The starting design is a 63-residue minibinder with three helices, and it lays the first two against its target, a bacterial aspartate ammonia-lyase.

Target sequence, possibly a single domain: MNLDKTQIGLAGEYYVLAQLTARGYIATLTLGNTKGIDILVTNQEINKFFKVEVKTTTNPHKIEKLFSDKPAFHWTMSKKHEDIKDSNLIYCFVLIENAGIMPKFYLVPSLAVAEYVKWQHEHWISTRPGVMKETSMRKFRIEMDDPNNYLDNWEIFK

Starting binder: RDADEDAEFARFLRELLANAFEAITEHPNDEIIRLFVQDILDDYGDEPQFAAELAELRALLNR

Predicted complex (target, then binder):
């Protein structure tokens, strides 16, 4: 029986919280009305804090020929993410393949996410039939071979 | 993890489905439109709040 979308999102957040805590960071979930930030992280060794937004999917990889001949994982984003460029904001994209195995965690700076989200939408507009109306929906994609080395990039908090 | 994100997702998906219905109804044999519809079904085909709409979209794609 598949989890609903709220449970999937919570599971992703709890996994990320546990990962950060196990690595020695002070990590705290935000209240539910804190927009765009799921976890606050403190690296006490360097007196630095980070904001983490968690995006979780259970969708398998696929080939989207409009973008690449390579299989990629994807997460739903929105138009607002094109404009969020905060050096202290890190996205953690979580892939839950099976409840019984550890998820994959991709750590990505907000600048890289904003640049990709903008590019992918402009690319989609340039290649779509003119009858298809645009929406505020966006995607972030990571190819399975992970060319930017985002997988397990926990070093981003050091 | 908040109610606003759930509402935003539902609004986005409703808009996306409306666009997909219009496009494939008017251009049922356009290959790019068919790939777009298939991508929606791959990504969101099991969303329970849109089950009826997704079933109809699936039927249109299979014609």

The structures and outcomes described here are all predictions, with no binding experiment behind them.

On binder helix 1, F12 and L16 rest on target M137, while N19 and E22 engage target K133. On helix 2, F36 covers target W124 and M132, Y44 hydrogen-bonds to target T76, and D43 forms salt bridges with target K62 and K139. Each mutant is built on the baseline, the best design so far, and compared with it.

The first mutant, A52P, leaves predicted binding about the same, so it is not kept. Position 52 is on helix 3, where neither alanine nor proline makes a lasting target contact. Binder R1 picks up a contact with target L10, to no evident benefit.

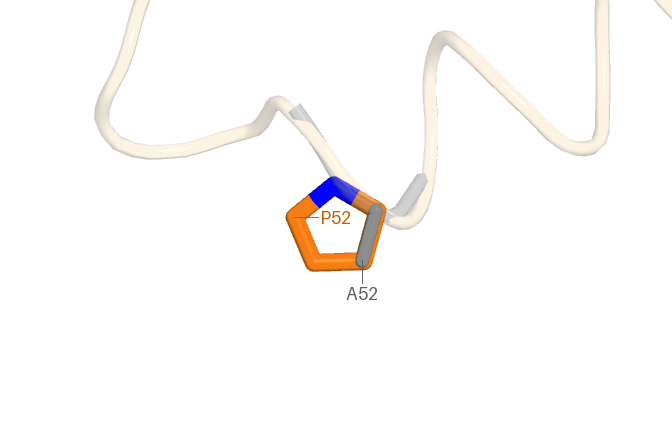
A52P, with the old side chain gray and the new one orange; target residues, blue in close-ups, are too distant to appear here. Here and below, any dashes link polar atoms that lie close in one sampled model; a bond that most other predictions lack is treated as absent in the text.

A20G is predicted to destabilize the complex. This helix 1 alanine has no stable partner on the target, yet the mutant cannot be placed reliably. Glycine's flexibility may loosen the helix that presents the neighboring interface residues.

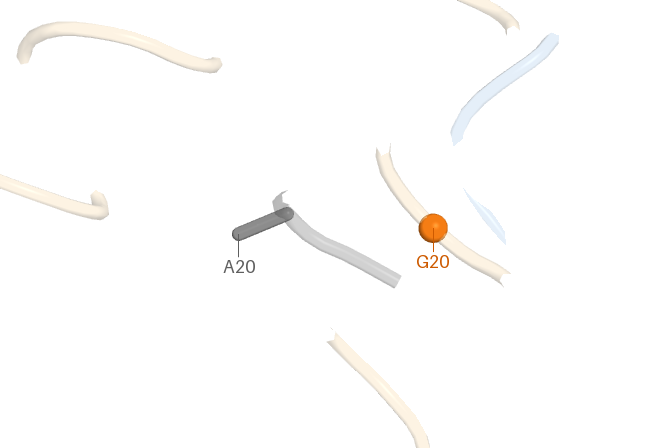
A20G laid onto the baseline pose, with no target residue near enough to draw.

F12W+D30L+D39W is less likely to bind, by the model. It enlarges the helix 1 ring lying against target S78, S136 and M137, replaces a loop aspartate, and removes the helix 2 acid paired with target K62. No dependable binding mode emerges, and the blame cannot be assigned to any one swap.

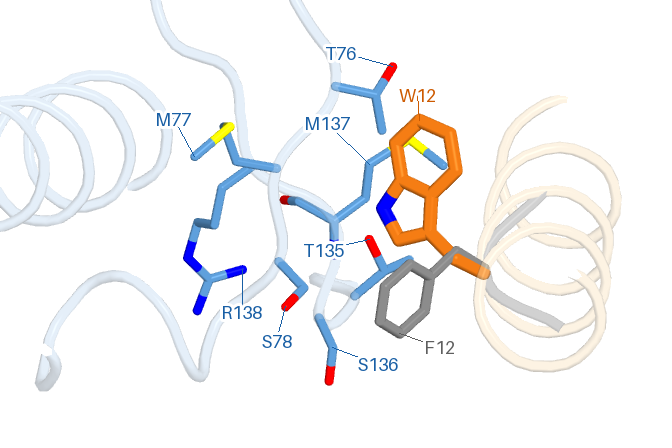
F12W overlaid on the baseline pose, near target T76, S78, S136 and M137.

With D2S+D6Q+F36Q, the modelled interaction gets stronger, and this becomes the baseline. Positions 2 and 6 on helix 1 have little contact before or after. Binder Q36 still lies against target W124 and M132, reaches target L66, and adds hydrogen bonds to target T127 and the W124 backbone. An amide can satisfy polar groups that a phenyl ring cannot, which makes F36Q a plausible contributor, though this mutant does not isolate it.

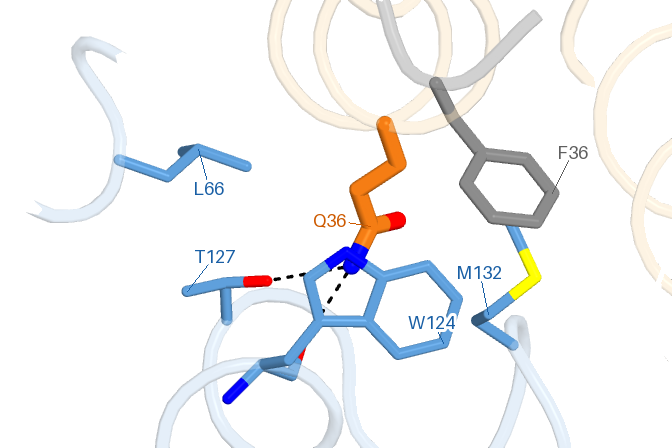
F36Q among target L66, W124, T127 and M132.

S2D+L13M+D43L is predicted to impair binding severely. On helix 1, S2 has no regular contact and L13 only grazes target M137, whereas D43 on helix 2 pairs with target K62 and K139. Losing that charge is the obvious suspect, but the swaps come together and the mutant's placement is uncertain.

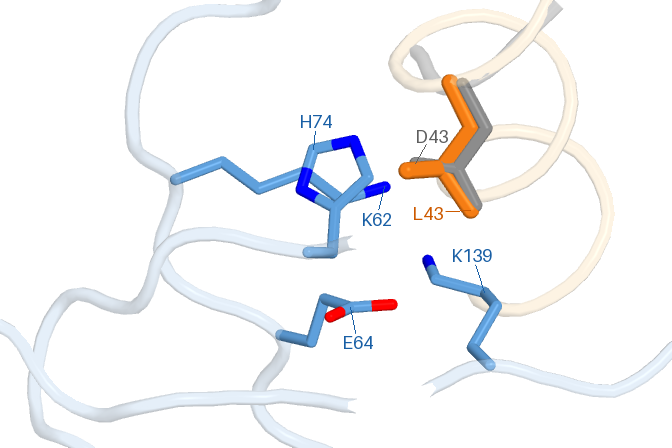
D43L superposed on the baseline pose, with target K62, E64, H74 and K139.

For A20S+D30Y+Q36Y, the predicted effect is strongly negative. In the baseline, A20 brushes target M132, loop residue D30 forms a salt bridge with target R128, and Q36 bonds to target W124 and T127. The tyrosines replace an acid and an amide with bulky rings, which may disrupt both sites, although there is no trustworthy pose to inspect.

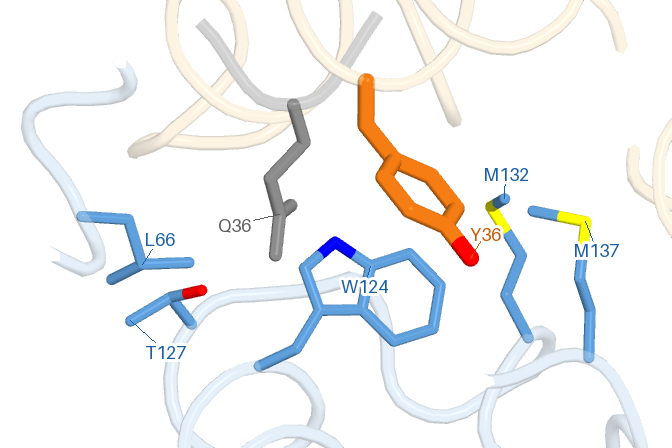
Q36Y beside target L66, W124, T127, M132 and M137.

S2L makes the modelled interaction much stronger and is carried forward. Where serine had no settled partner at the start of helix 1, leucine packs against target L10. Burying these greasy side chains together probably anchors that end of the helix. Farther along, binder L13 settles onto target M137 and binder E15 gains a hydrogen bond to target S136.

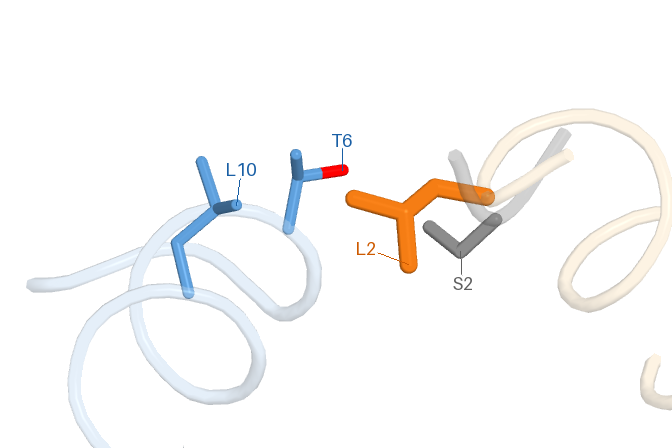
S2L next to target T6 and L10.

With D30K, the design is far less likely to bind, by the model. The loop aspartate lay against target R128 in a salt bridge, while lysine merely skims target V131. Putting a positive charge beside that arginine likely turns attraction into repulsion. Binder E8 also loses its salt bridge to target K80.

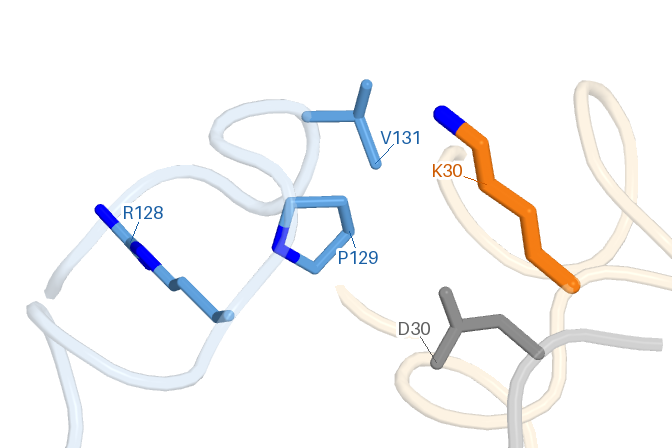
D30K with target R128, P129 and V131.

L2M is predicted to impair binding. Methionine makes only glancing contact with target T6, L10 and E13, in place of leucine's packing against target L10. Hydrophobicity alone seems insufficient here, and the branched leucine probably fits better than a flexible, linear chain.

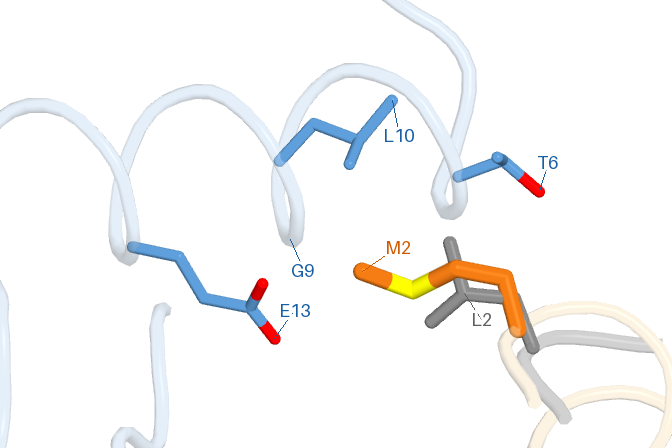
L2M near target T6, G9, L10 and E13.

Q36M is predicted to destabilize the complex greatly. Methionine still lies against target W124 and M132 and trades target L66 for R128, but the hydrogen bonds to target T127 and the W124 backbone disappear. Since the two side chains are similar in size, this single swap argues that the amide itself matters.

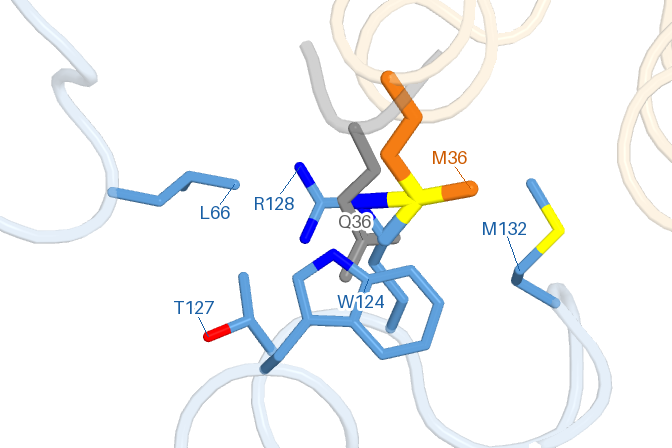
Q36M surrounded by target L66, W124, T127, R128 and M132.

With F12H+Q36F+Y44D, the modelled interaction gets much weaker. Binder H12 keeps the old ring's contacts and adds a hydrogen bond to target S136. On helix 2, however, F36 gives up glutamine's hydrogen bonds, and the short D44 loses tyrosine's hold on target T76 and M137. The helix 2 losses look the likelier cause, though their shares cannot be separated.

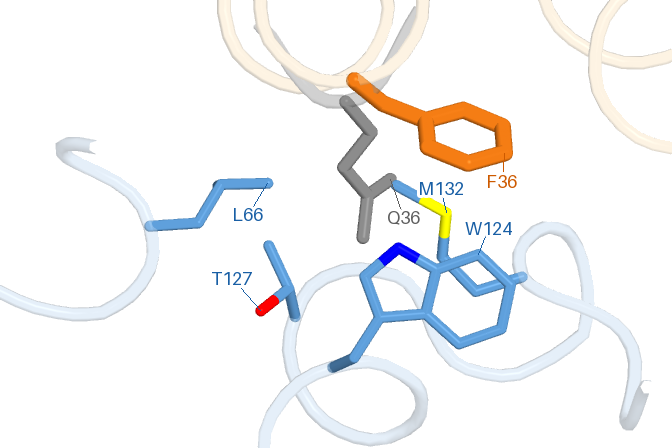
Q36F against target L66, W124, T127 and M132.

D43L on its own has a strongly negative predicted effect. As in the earlier triple mutant containing it, no reliable binding mode remains, so this swap is enough to do that damage. Although aspartate sits near the like-charged target E64, its pairing with target K62 and K139 apparently matters more, and leucine offers those lysines no polar partner.

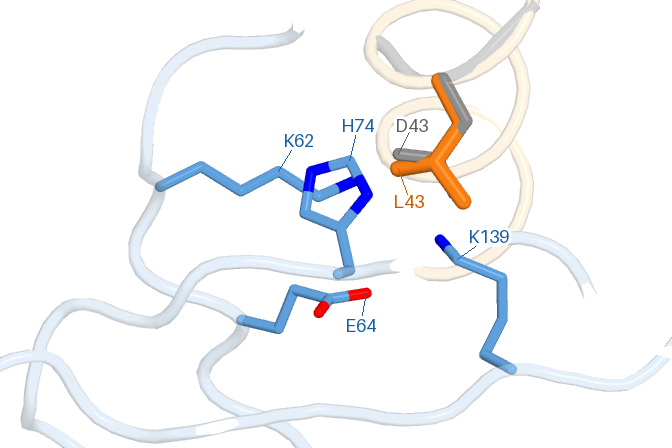
D43L laid onto the baseline pose, beside target K62, E64, H74 and K139.

F12Y+E15Q+A23R is much less likely to bind, by the model. All three swaps are on helix 1. They add a hydroxyl to the ring beside target M137, neutralize a glutamate bonded to target S136, and put a long cation where alanine just reaches target V131 and M132. Crowding is possible, but the pose is too uncertain for contacts to explain the result.

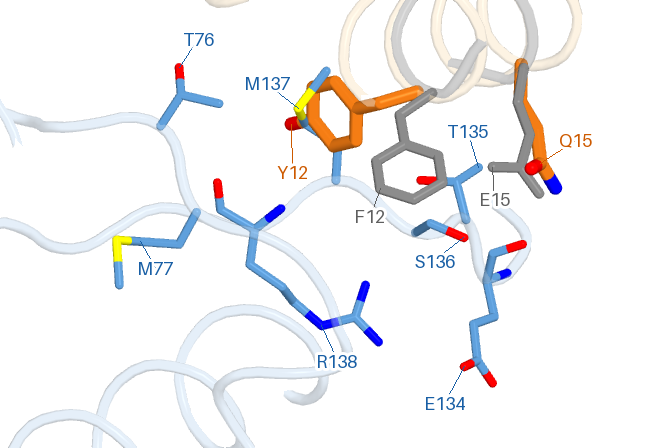
F12Y and E15Q overlaid on the baseline pose, near target T76, T135, S136 and M137.

F12N is predicted to stabilize the complex, and it joins the baseline. Asparagine stays against target S136 and M137 but lets go of target S78, which now hydrogen-bonds to binder E8. Binder E5 gains a salt bridge to target K55, and binder L2 reaches target G9, while binder E15 loses a bond to target S136. The smaller, polar residue may let the first part of helix 1 seat better.

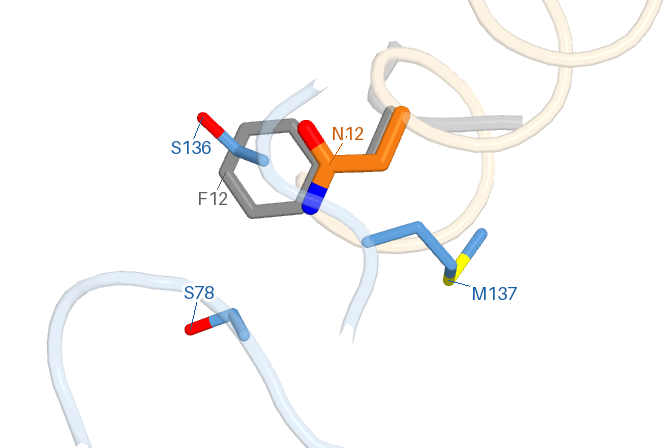
F12N with target S78, S136 and M137.

D43T weakens the modelled interaction. Threonine leans on target H74 and hydrogen-bonds to target K139, but the salt bridges from this position are gone, as is binder Y44's bond to target T76. Binder D39 steps in to pair with target K139. The penalty is milder than with leucine, suggesting that a hydroxyl replaces part of what the carboxylate provides.

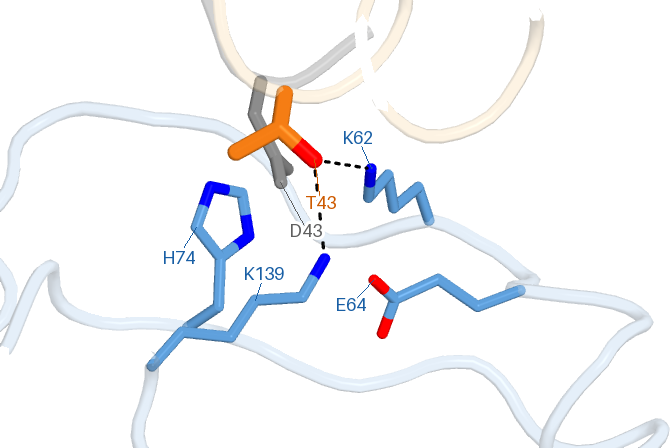
D43T among target K62, E64, H74 and K139.

The predicted effect of L16H is negative. From the middle of helix 1, histidine meets target W124, T135 and M137 just as leucine does, so the local contacts do not explain the loss. A polar ring may be less comfortable on this largely nonpolar patch, and binder E5 also loses its pairing with target K55.

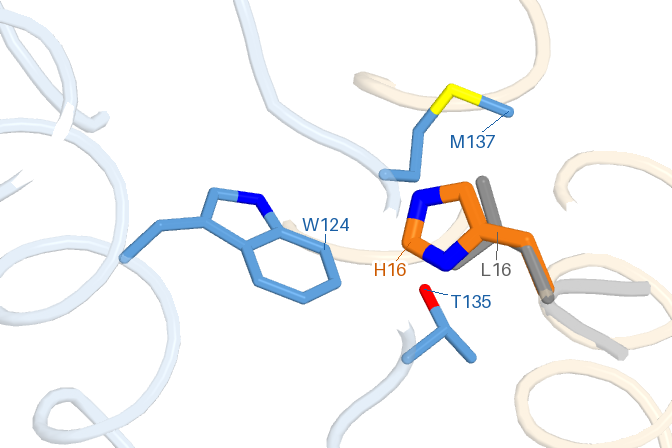
L16H against target W124, T135 and M137.

N12E leaves the modelled interaction essentially unchanged, and the baseline keeps asparagine. Glutamate touches target S136 and takes over the hydrogen bond to target S78 from binder E8, while the contacts with target G9 and K55 that came with N12 lapse. Those contacts therefore seem replaceable, and what the two residues share is being polar and less bulky than phenylalanine.

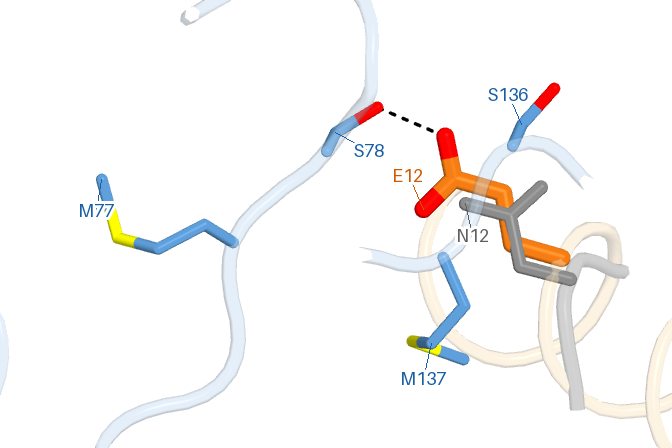
N12E beside target M77, S78, S136 and M137.

R1K+I32V+I33R is predicted to impair binding sharply. At the binder's N-terminus, lysine keeps the salt bridge to target D38 but loses arginine's links to target E13, T30 and G32. On helix 2, V32 retains target R128 without reaching target L66 or T127, and R33 moves from target R128 and V131 to G130. Both the loss of arginine's broad bonding group and the thinner packing could contribute.

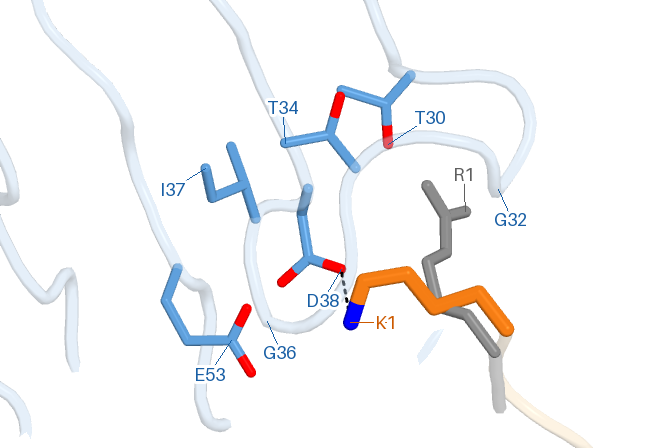
R1K near target T30, G32, D38 and E53.

The best design overall is the baseline established by F12N, which differs from the start by D2L+D6Q+F12N+F36Q. By the model it is far more likely to bind than the starting design, and its interface is predicted with confidence.

Final binder: RLADEQAEFARNLRELLANAFEAITEHPNDEIIRLQVQDILDDYGDEPQFAAELAELRALLNR

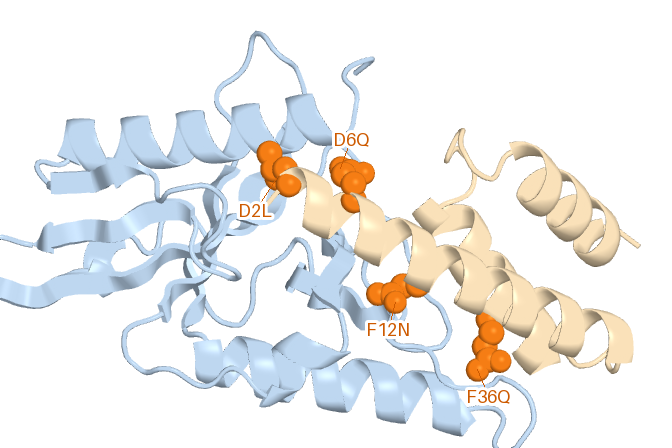
The whole final complex, with the target pale blue, the binder pale orange and the side chains that differ from the start as orange spheres.

Against this target, the predictions favor two helices that combine fitted hydrophobic contacts with specific polar ones. On binder helix 1, they favor leucine at position 2 against target L10, leucine at 16 against target W124 and M137, and a polar residue such as asparagine or glutamate at 12. In the loop and helix 2, they favor aspartate at 30 for target R128, glutamine at 36 for target T127 and the W124 backbone, and aspartate at 43 for target K62 and K139. Binder R1, I32, I33 and Y44 also look worth keeping, though they are changed only in combination with other swaps.

The predictions argue against reversing the charge at binder position 30, removing it at 43, or making 36 purely hydrophobic. They also disfavor methionine at 2, histidine at 16 and glycine at 20, within the first helix.